The binder covered a largely helical surface of a bacterial carboxymuconolactone decarboxylase, together with the strands beside it, where hydrophobic side chains lay among polar and charged ones. All structures and binding effects described here were computed, and none is an experimental observation.

Target sequence: MFAPGYYVTAELRVKNPEQVMQARKALALLADKTLHEAGCSIFTVHQDAAEPTRFLLWERFDDEAAFKQHFLEAHTQDYLALDLTEVVQYWVSDVVAPAGA

Starting minibinder, 94 residues: SLSPKNKKIRKQIIGLLKKFKKAWDAGDEKRQKKLFLKMLRLRMKMEGIDPNKPISEETFKGLFKTFRFVMAMNMGNDYEFLVEFLATLARKLQ

In silico complex, binder last:
């Protein structure tokens, strides 16, 4: 069951197909370090089953400020500097309350 | 608790960020690059880094791409955040 929060779902694409394995490792490291941020509770990386260059990130932060803090973190800056992926699209969302709750 | 000098520089950066947003909305990458370099050198000055320190083409490309990534993440109107983001980029040039 998902708690209310600042959810981000992002579709990333690896820019150079030859760098897919590098991107998998870099995203795994990013996820590991991001989960140590006090304001992050979900940060999982999924690779498309059919298209190896396509990735989905499933993220939960406490609020928008925590999400913005994530981009100030050294591990996030280190990942972005590698220039491996681009954002195809993303969504900010929150949990819809269960019916009859 | 910024010095008067740094308060003035920060105001200059915010003005440039507004121009950068216009260039971003217009798809004008050449102007984006020129404005980004100006903002980066001003932020270096705030960080105590020589604002005239040479920046290799490779390093500049990486920093610019990183800044554009953040602009694409729907934070392009949050100038308070972007000023601090520029600080993180400038510190890589120490």
């Amino acid at each position: 069951m998902f708690a209310p929060g600042y959810y981000v779902t992002a579709e990333l694409r690896v820019k150079n197909p030859e760098q897919v394995m590098q991107a998998r490792k870099a995203l795994a490291l990013l996820a590991d370090k991001t989960l140590h941020e006090a304001g992050c509770s979900i940060f999982t990386v999924h690779q498309d089953a059919a298209e190896p260059t396509r990735f989905l990130l499933w993220e939960r932060f406490d609020d928008e400020a925590a999400f913005k803090q994530h981009f100030l973190e050294a591990h996030t800056q280190d990942y972005l500097a590698l220039d491996l992926t681009e954002v195809v699209q993303y969504w900010v969302s929150d949990v819809v309350a269960p019916a009859g709750a | 608790s910024l010095s008067p000098k740094n308060k003035k520089i920060r105001k200059q950066i915010i003005g440039l960020l507004k121009k950068f947003k216009k260039a971003w909305d217009a798809g004008d990458e050449k102007r984006q690059k020129k404005l980004f370099l100006k903002m980066l050198r001003l932020r270096m000055k705030m960080e105590g880094i020589d604002p005239n320190k040479p920046i290799s083409e490779e390093t500049f490309k990486g920093l610019f791409k990183t800044f554009r990534f953040v602009m694409a993440m729907n934070m392009g109107n949050d100038y308070e955040f972007l000023v601090e983001f520029l600080a993180t980029l400038a510190r890589k040039l120490q």

The binder met this surface with its third and fourth helices and the loop between them. Each design introduced one or two swaps into the current lead, initially the starting sequence, and was compared with it.

The predicted effect of F81S was strongly unfavorable for binding. In the fourth helix, F81 had rested against target K68, F71 and L72, whereas the serine variant could not be placed reliably on the target. Serine was probably too small and polar to cover this patch.

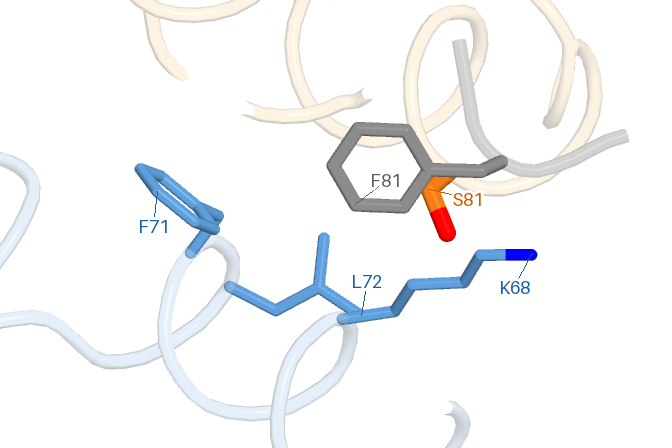
F81S beside target K68, F71 and L72, with the old side chain in gray, the new one in orange and target residues in blue. In every panel, a dashed line is a polar contact in that particular model; a bond that most other predictions lack is treated as absent in the text.

With F69M in place, the target was predicted to be engaged about as well as by the current lead, which was kept. In the third helix, F69 had touched target F71, L80 and V87, but methionine retained only L80. A new contact between binder F85 and target F71 may have compensated.

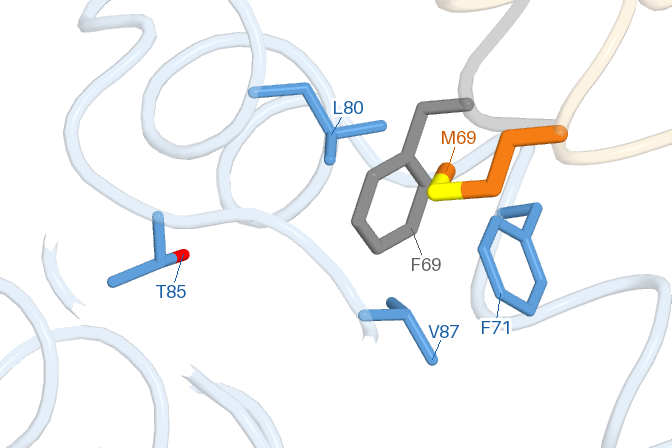
F69M among target F71, L80, T85 and V87.

Under F81V, the modelled interface became far weaker, and no dependable binding arrangement emerged. Valine is hydrophobic but short and poorly suited to helices, suggesting that nonpolar character alone could not replace the ring against target K68, F71 and L72.

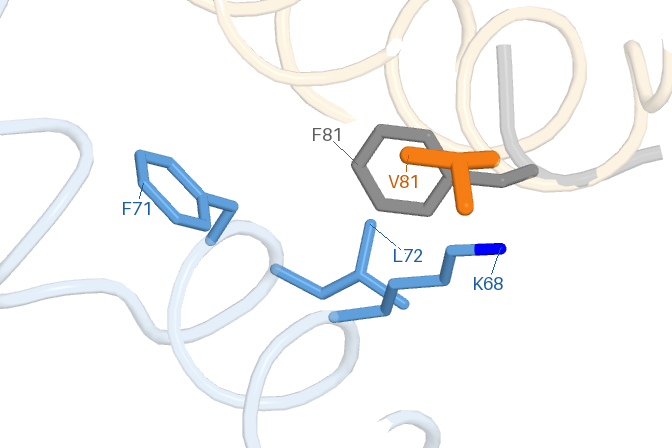
F81V laid onto the earlier design's pose, beside target K68, F71 and L72.

The joint effect of N74G and K92R was predicted to be strongly favorable, and this design became the current lead. Loop position 74 only grazed target Y90 before and after. In the fourth helix, K92 had hydrogen-bonded to the backbone of target Q77, whereas arginine formed a salt bridge with target D78. Binder F69, V70 and A72 also gained contacts with target L12, F71 and V87, respectively. Glycine may have eased the turn while arginine supplied a charge pair, but their contributions were not separated.

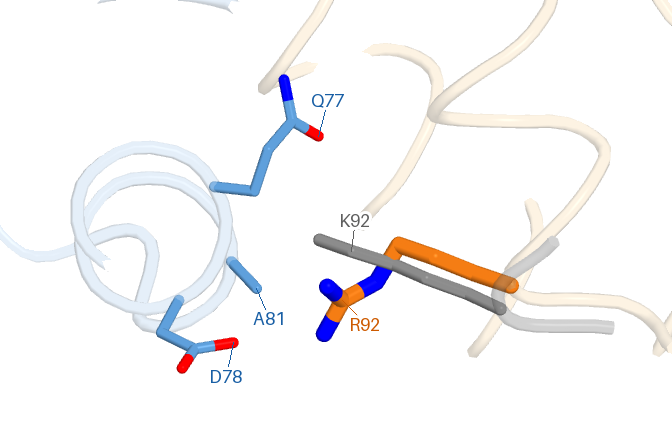
K92R near target Q77, D78 and A81.

With A72S in place, predicted engagement was worse than for the current lead. This third-helix position exchanged packing against target V87 for a backbone hydrogen bond to target Y90. Despite some gains elsewhere, binder F69 lost target L12 and L80, so the hydrogen bond perhaps did not repay the lost hydrophobic contact.

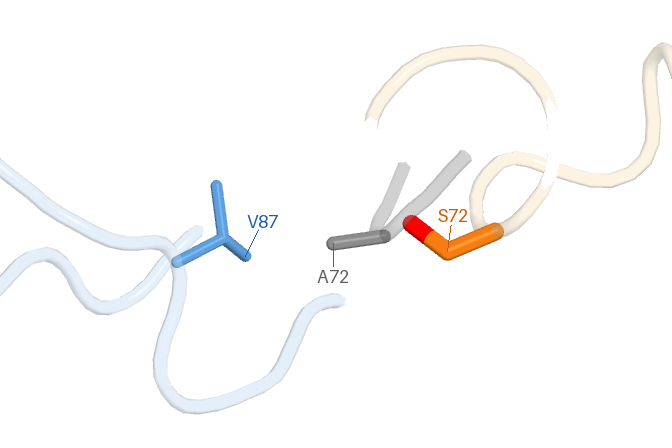
A72S next to target V87.

Under D78Y and T88L, the computed interface became far weaker. The binder's loop residue D78 had formed a salt bridge with target K68, and T88 in the fourth helix a hydrogen bond with target Q77. Losing either could have mattered, but the variant's placement was too uncertain to interpret.

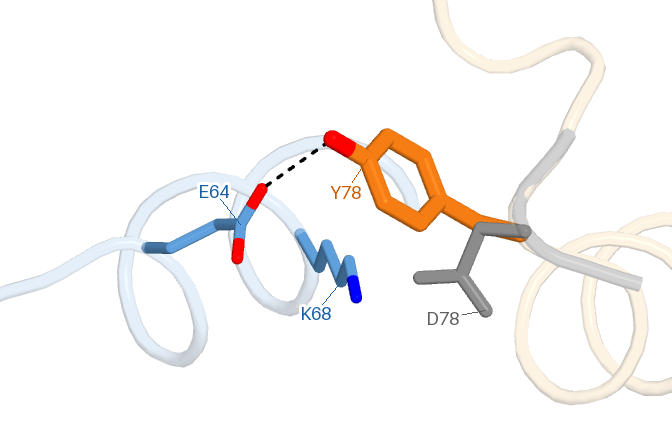
Binder swap D78Y near target E64 and K68.

For M75Y with F81D, the predicted effect was strongly unfavorable. Loop position 75 shifted from target F67 and F71 to K68 and F71. Aspartate at 81 gave up target F71 and L72 and paired with target K68, which lost its salt bridge to binder D78. The result was consistent with a need for hydrophobic bulk at 81, although the tyrosine may have contributed.

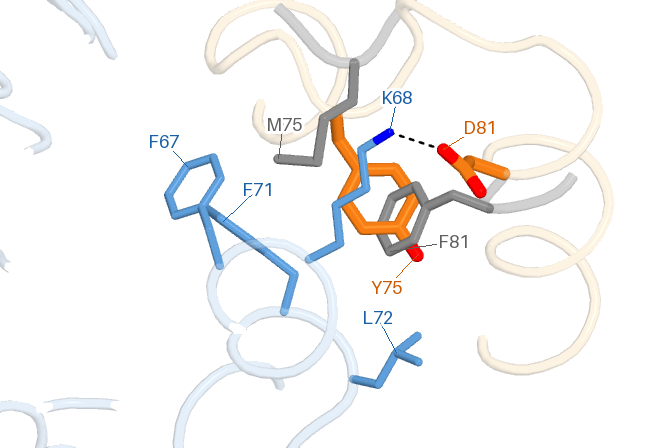
M75Y and F81D with target F67, K68, F71 and L72.

With L89Y and R92Y in the fourth helix, the target was expected to be engaged far less well. L89 had just brushed target Q77, and its replacement found no lasting partner. At 92, the salt bridge to target D78 became a hydrogen bond. Binder R91 took over the charge pairing, apparently without making up the difference.

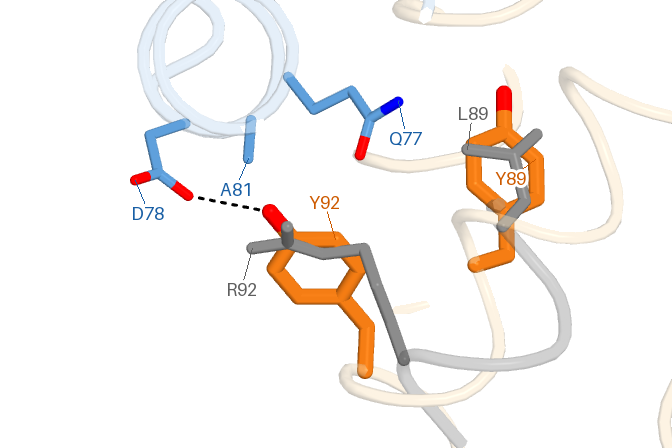
L89Y and R92Y beside target Q77, D78 and A81.

Under T66I, the modelled interface became neither clearly stronger nor weaker, and the swap was not retained. Isoleucine kept this third-helix position against target L80 and added target A81, but the extra nonpolar contact brought no evident benefit.

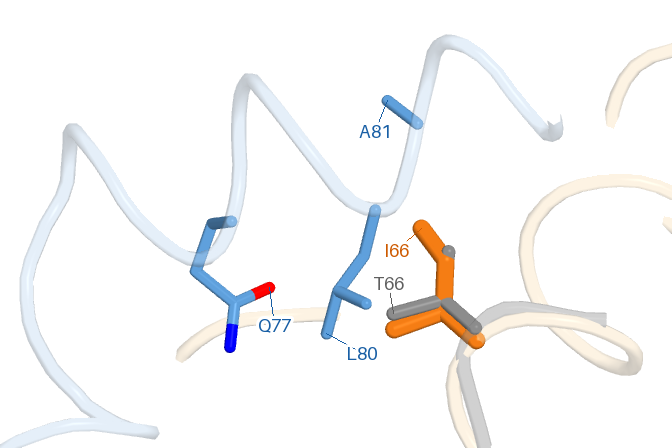
T66I facing target Q77, L80 and A81.

The computed effect of F85L was strongly favorable for binding, making it the current lead. In the fourth helix, phenylalanine had touched target F71, L72 and Q77, while leucine touched only L72, as binder T88 now also did. Other contacts disappeared, including the salt bridge from binder K65 to target D83. The smaller side chain may have let the helix settle more comfortably, but the contacts alone did not explain the gain.

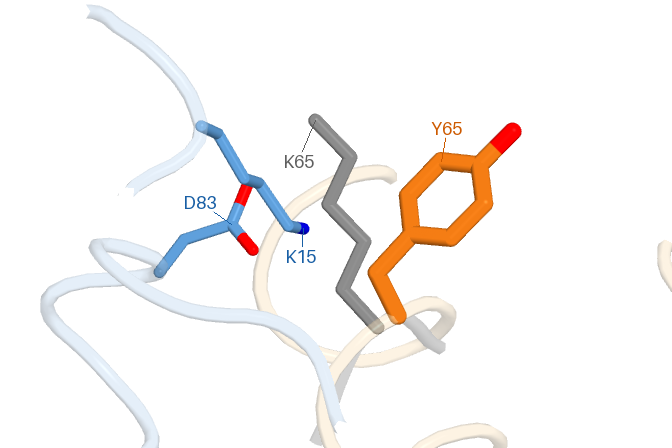
F85L with target F71, L72 and Q77.

With E84N in place, predicted engagement roughly matched that of the current lead, so glutamate stayed. Both side chains lay against target L72 from the fourth helix, suggesting that this contact did not depend on a negative charge.

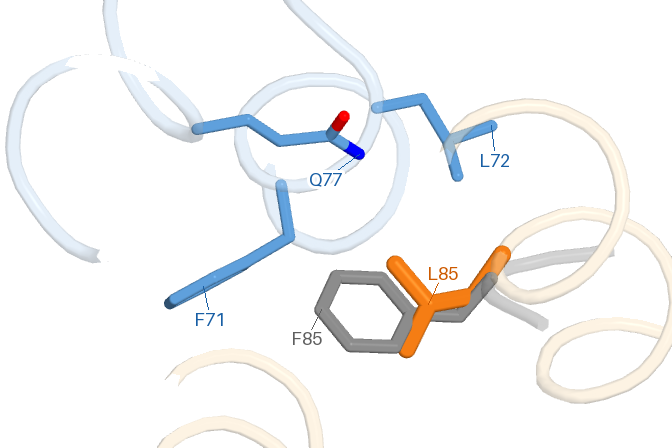
E84N alongside target L72.

Under K65A, the predicted interface became stronger, and the swap joined the current lead. This third-helix lysine, no longer salt-bridged to target D83, had still sat near the positive charge of target K15. Alanine preserved the packing against D83 and probably relieved the repulsion.

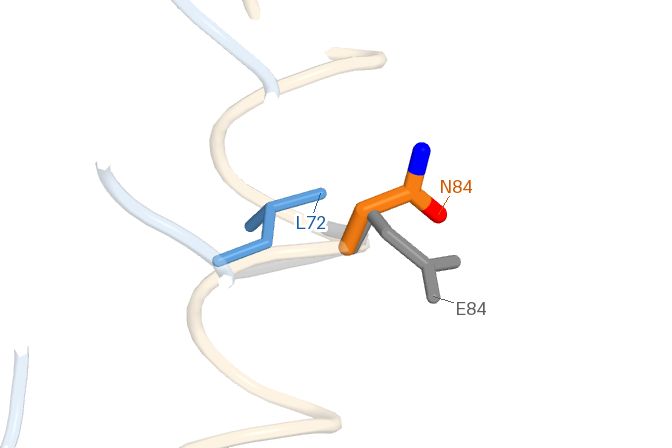
K65A near target K15, L80 and D83.

For T88W with L89R, the modelled effect on binding was strongly unfavorable. T88 had touched target L72 and hydrogen-bonded to target Q77, whereas tryptophan lay against target A74 and Q77 without that bond. Arginine kept leucine's contact with Q77 and added a hydrogen bond. The larger pair may have crowded the fourth helix against the target, though neither swap was tested alone.

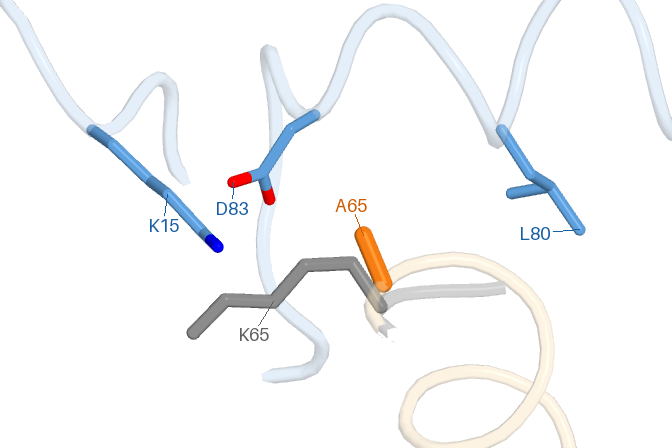

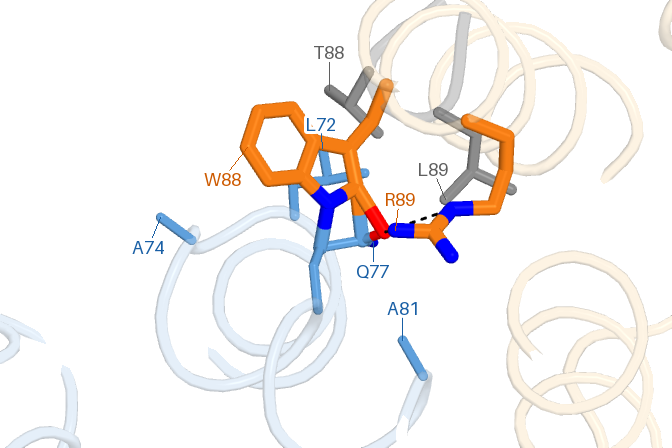

T88W and L89R among target L72, A74, Q77 and A81.

With D78P and E84D in place, computed engagement was far worse than for the current lead. Proline removed the loop's salt bridge to target K68, while aspartate at 84 still reached target L72. Elsewhere, binder E58 approached the like-charged target D78, and binder A72 lost target V87. The lost charge pair and a stiffer loop were plausible causes, but were not isolated.

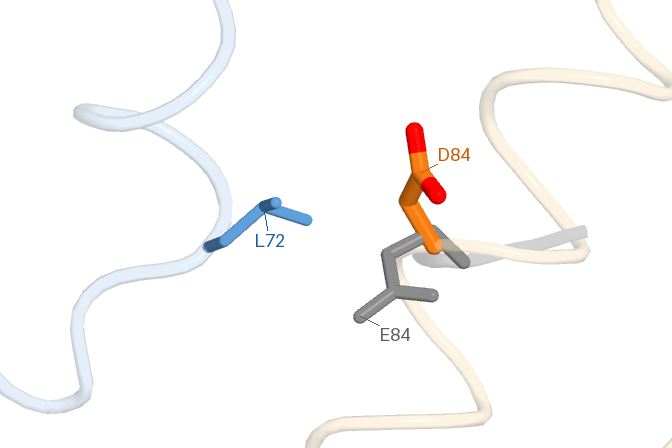
E84D next to target L72.

Under L89P, the predicted interface became far weaker. Leucine had by now rested against target Q77, which proline hardly reached, and neighboring T88 lost both its hydrogen bond to Q77 and its contact with target L72. Lacking a backbone amide hydrogen, proline probably distorted the fourth helix.

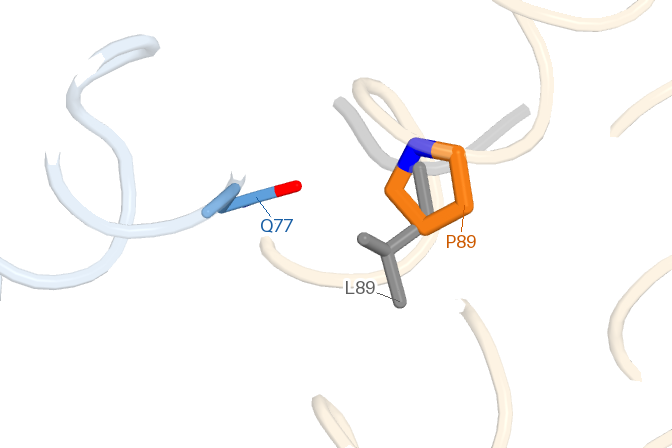
L89P beside target Q77.

The expected effect of R92Y alone was unfavorable for binding. Tyrosine maintained the packing against target Q77 but replaced the salt bridge to target D78 with a hydrogen bond. This acidic site appeared to prefer arginine's charge pairing to a neutral donor.

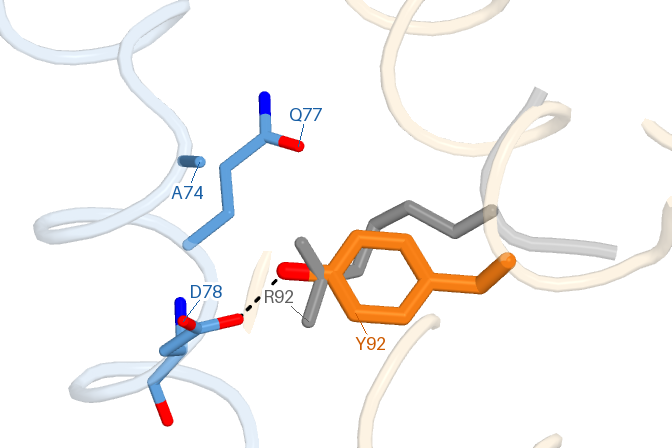
R92Y with target A74, Q77 and D78.

With T66I introduced into the updated lead, predicted engagement was again about the same, and threonine was kept. Isoleucine touched target Q77, L80 and A81 but gave up threonine's hydrogen bond to the A81 backbone, while binder L89 lost Q77. These gains and losses may have cancelled.

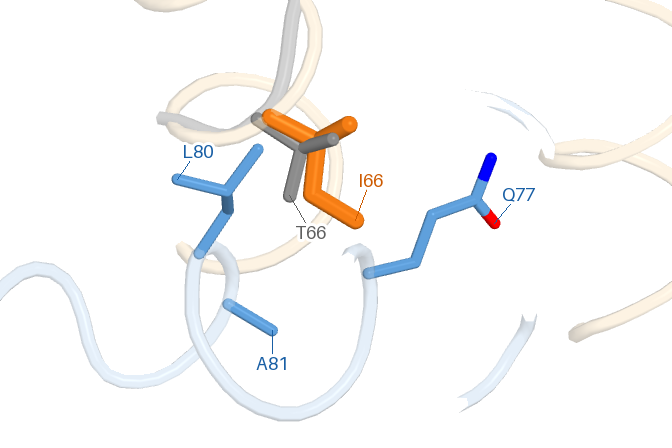
T66I beside target Q77, L80 and A81.

The best design overall carried K65A, N74G, F85L and K92R. Its interface was modelled with confidence, and it was predicted to bind far better than the starting sequence.

Final sequence: SLSPKNKKIRKQIIGLLKKFKKAWDAGDEKRQKKLFLKMLRLRMKMEGIDPNKPISEETFKGLFATFRFVMAMGMGNDYEFLVELLATLARRLQ

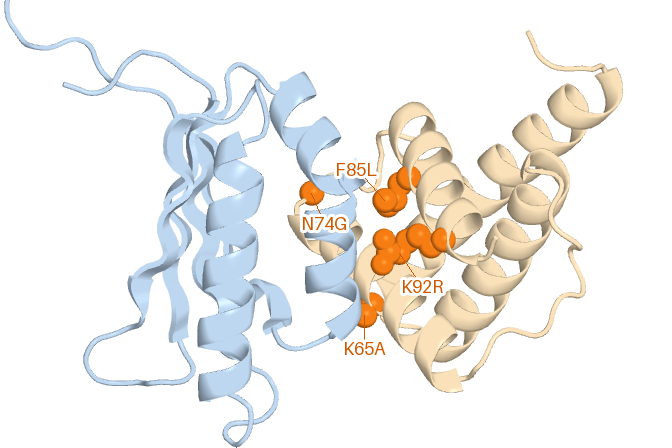
The whole final complex, with the target in pale blue, the binder in pale orange and side chains that differ from the start as orange spheres.

Taken together, the predictions favored a hydrophobic center flanked by matched charges. Binder F69, V70, A72, M73 and M75 covered the target surface around F71, L80, V87 and Y90, while binder F81 and L85 met target L72. Size preferences were local: phenylalanine was favored at 81, leucine over phenylalanine at 85, and alanine over serine at 72. Around this center, the preferred design had aspartate at 78 facing target K68, threonine at 88 bonding to target Q77, arginine at 92 facing target D78, and a small neutral residue at 65 near target K15. Glycine at 74 belonged to it too, though its own contribution was unknown. Isoleucine at 66, methionine at 69 and asparagine at 84 were tolerated without benefit. The predictions disfavored small residues at 81, proline within the fourth helix and tyrosine at 92, and, on the evidence of paired swaps only, bulky residues at 88 or loss of the loop's aspartate.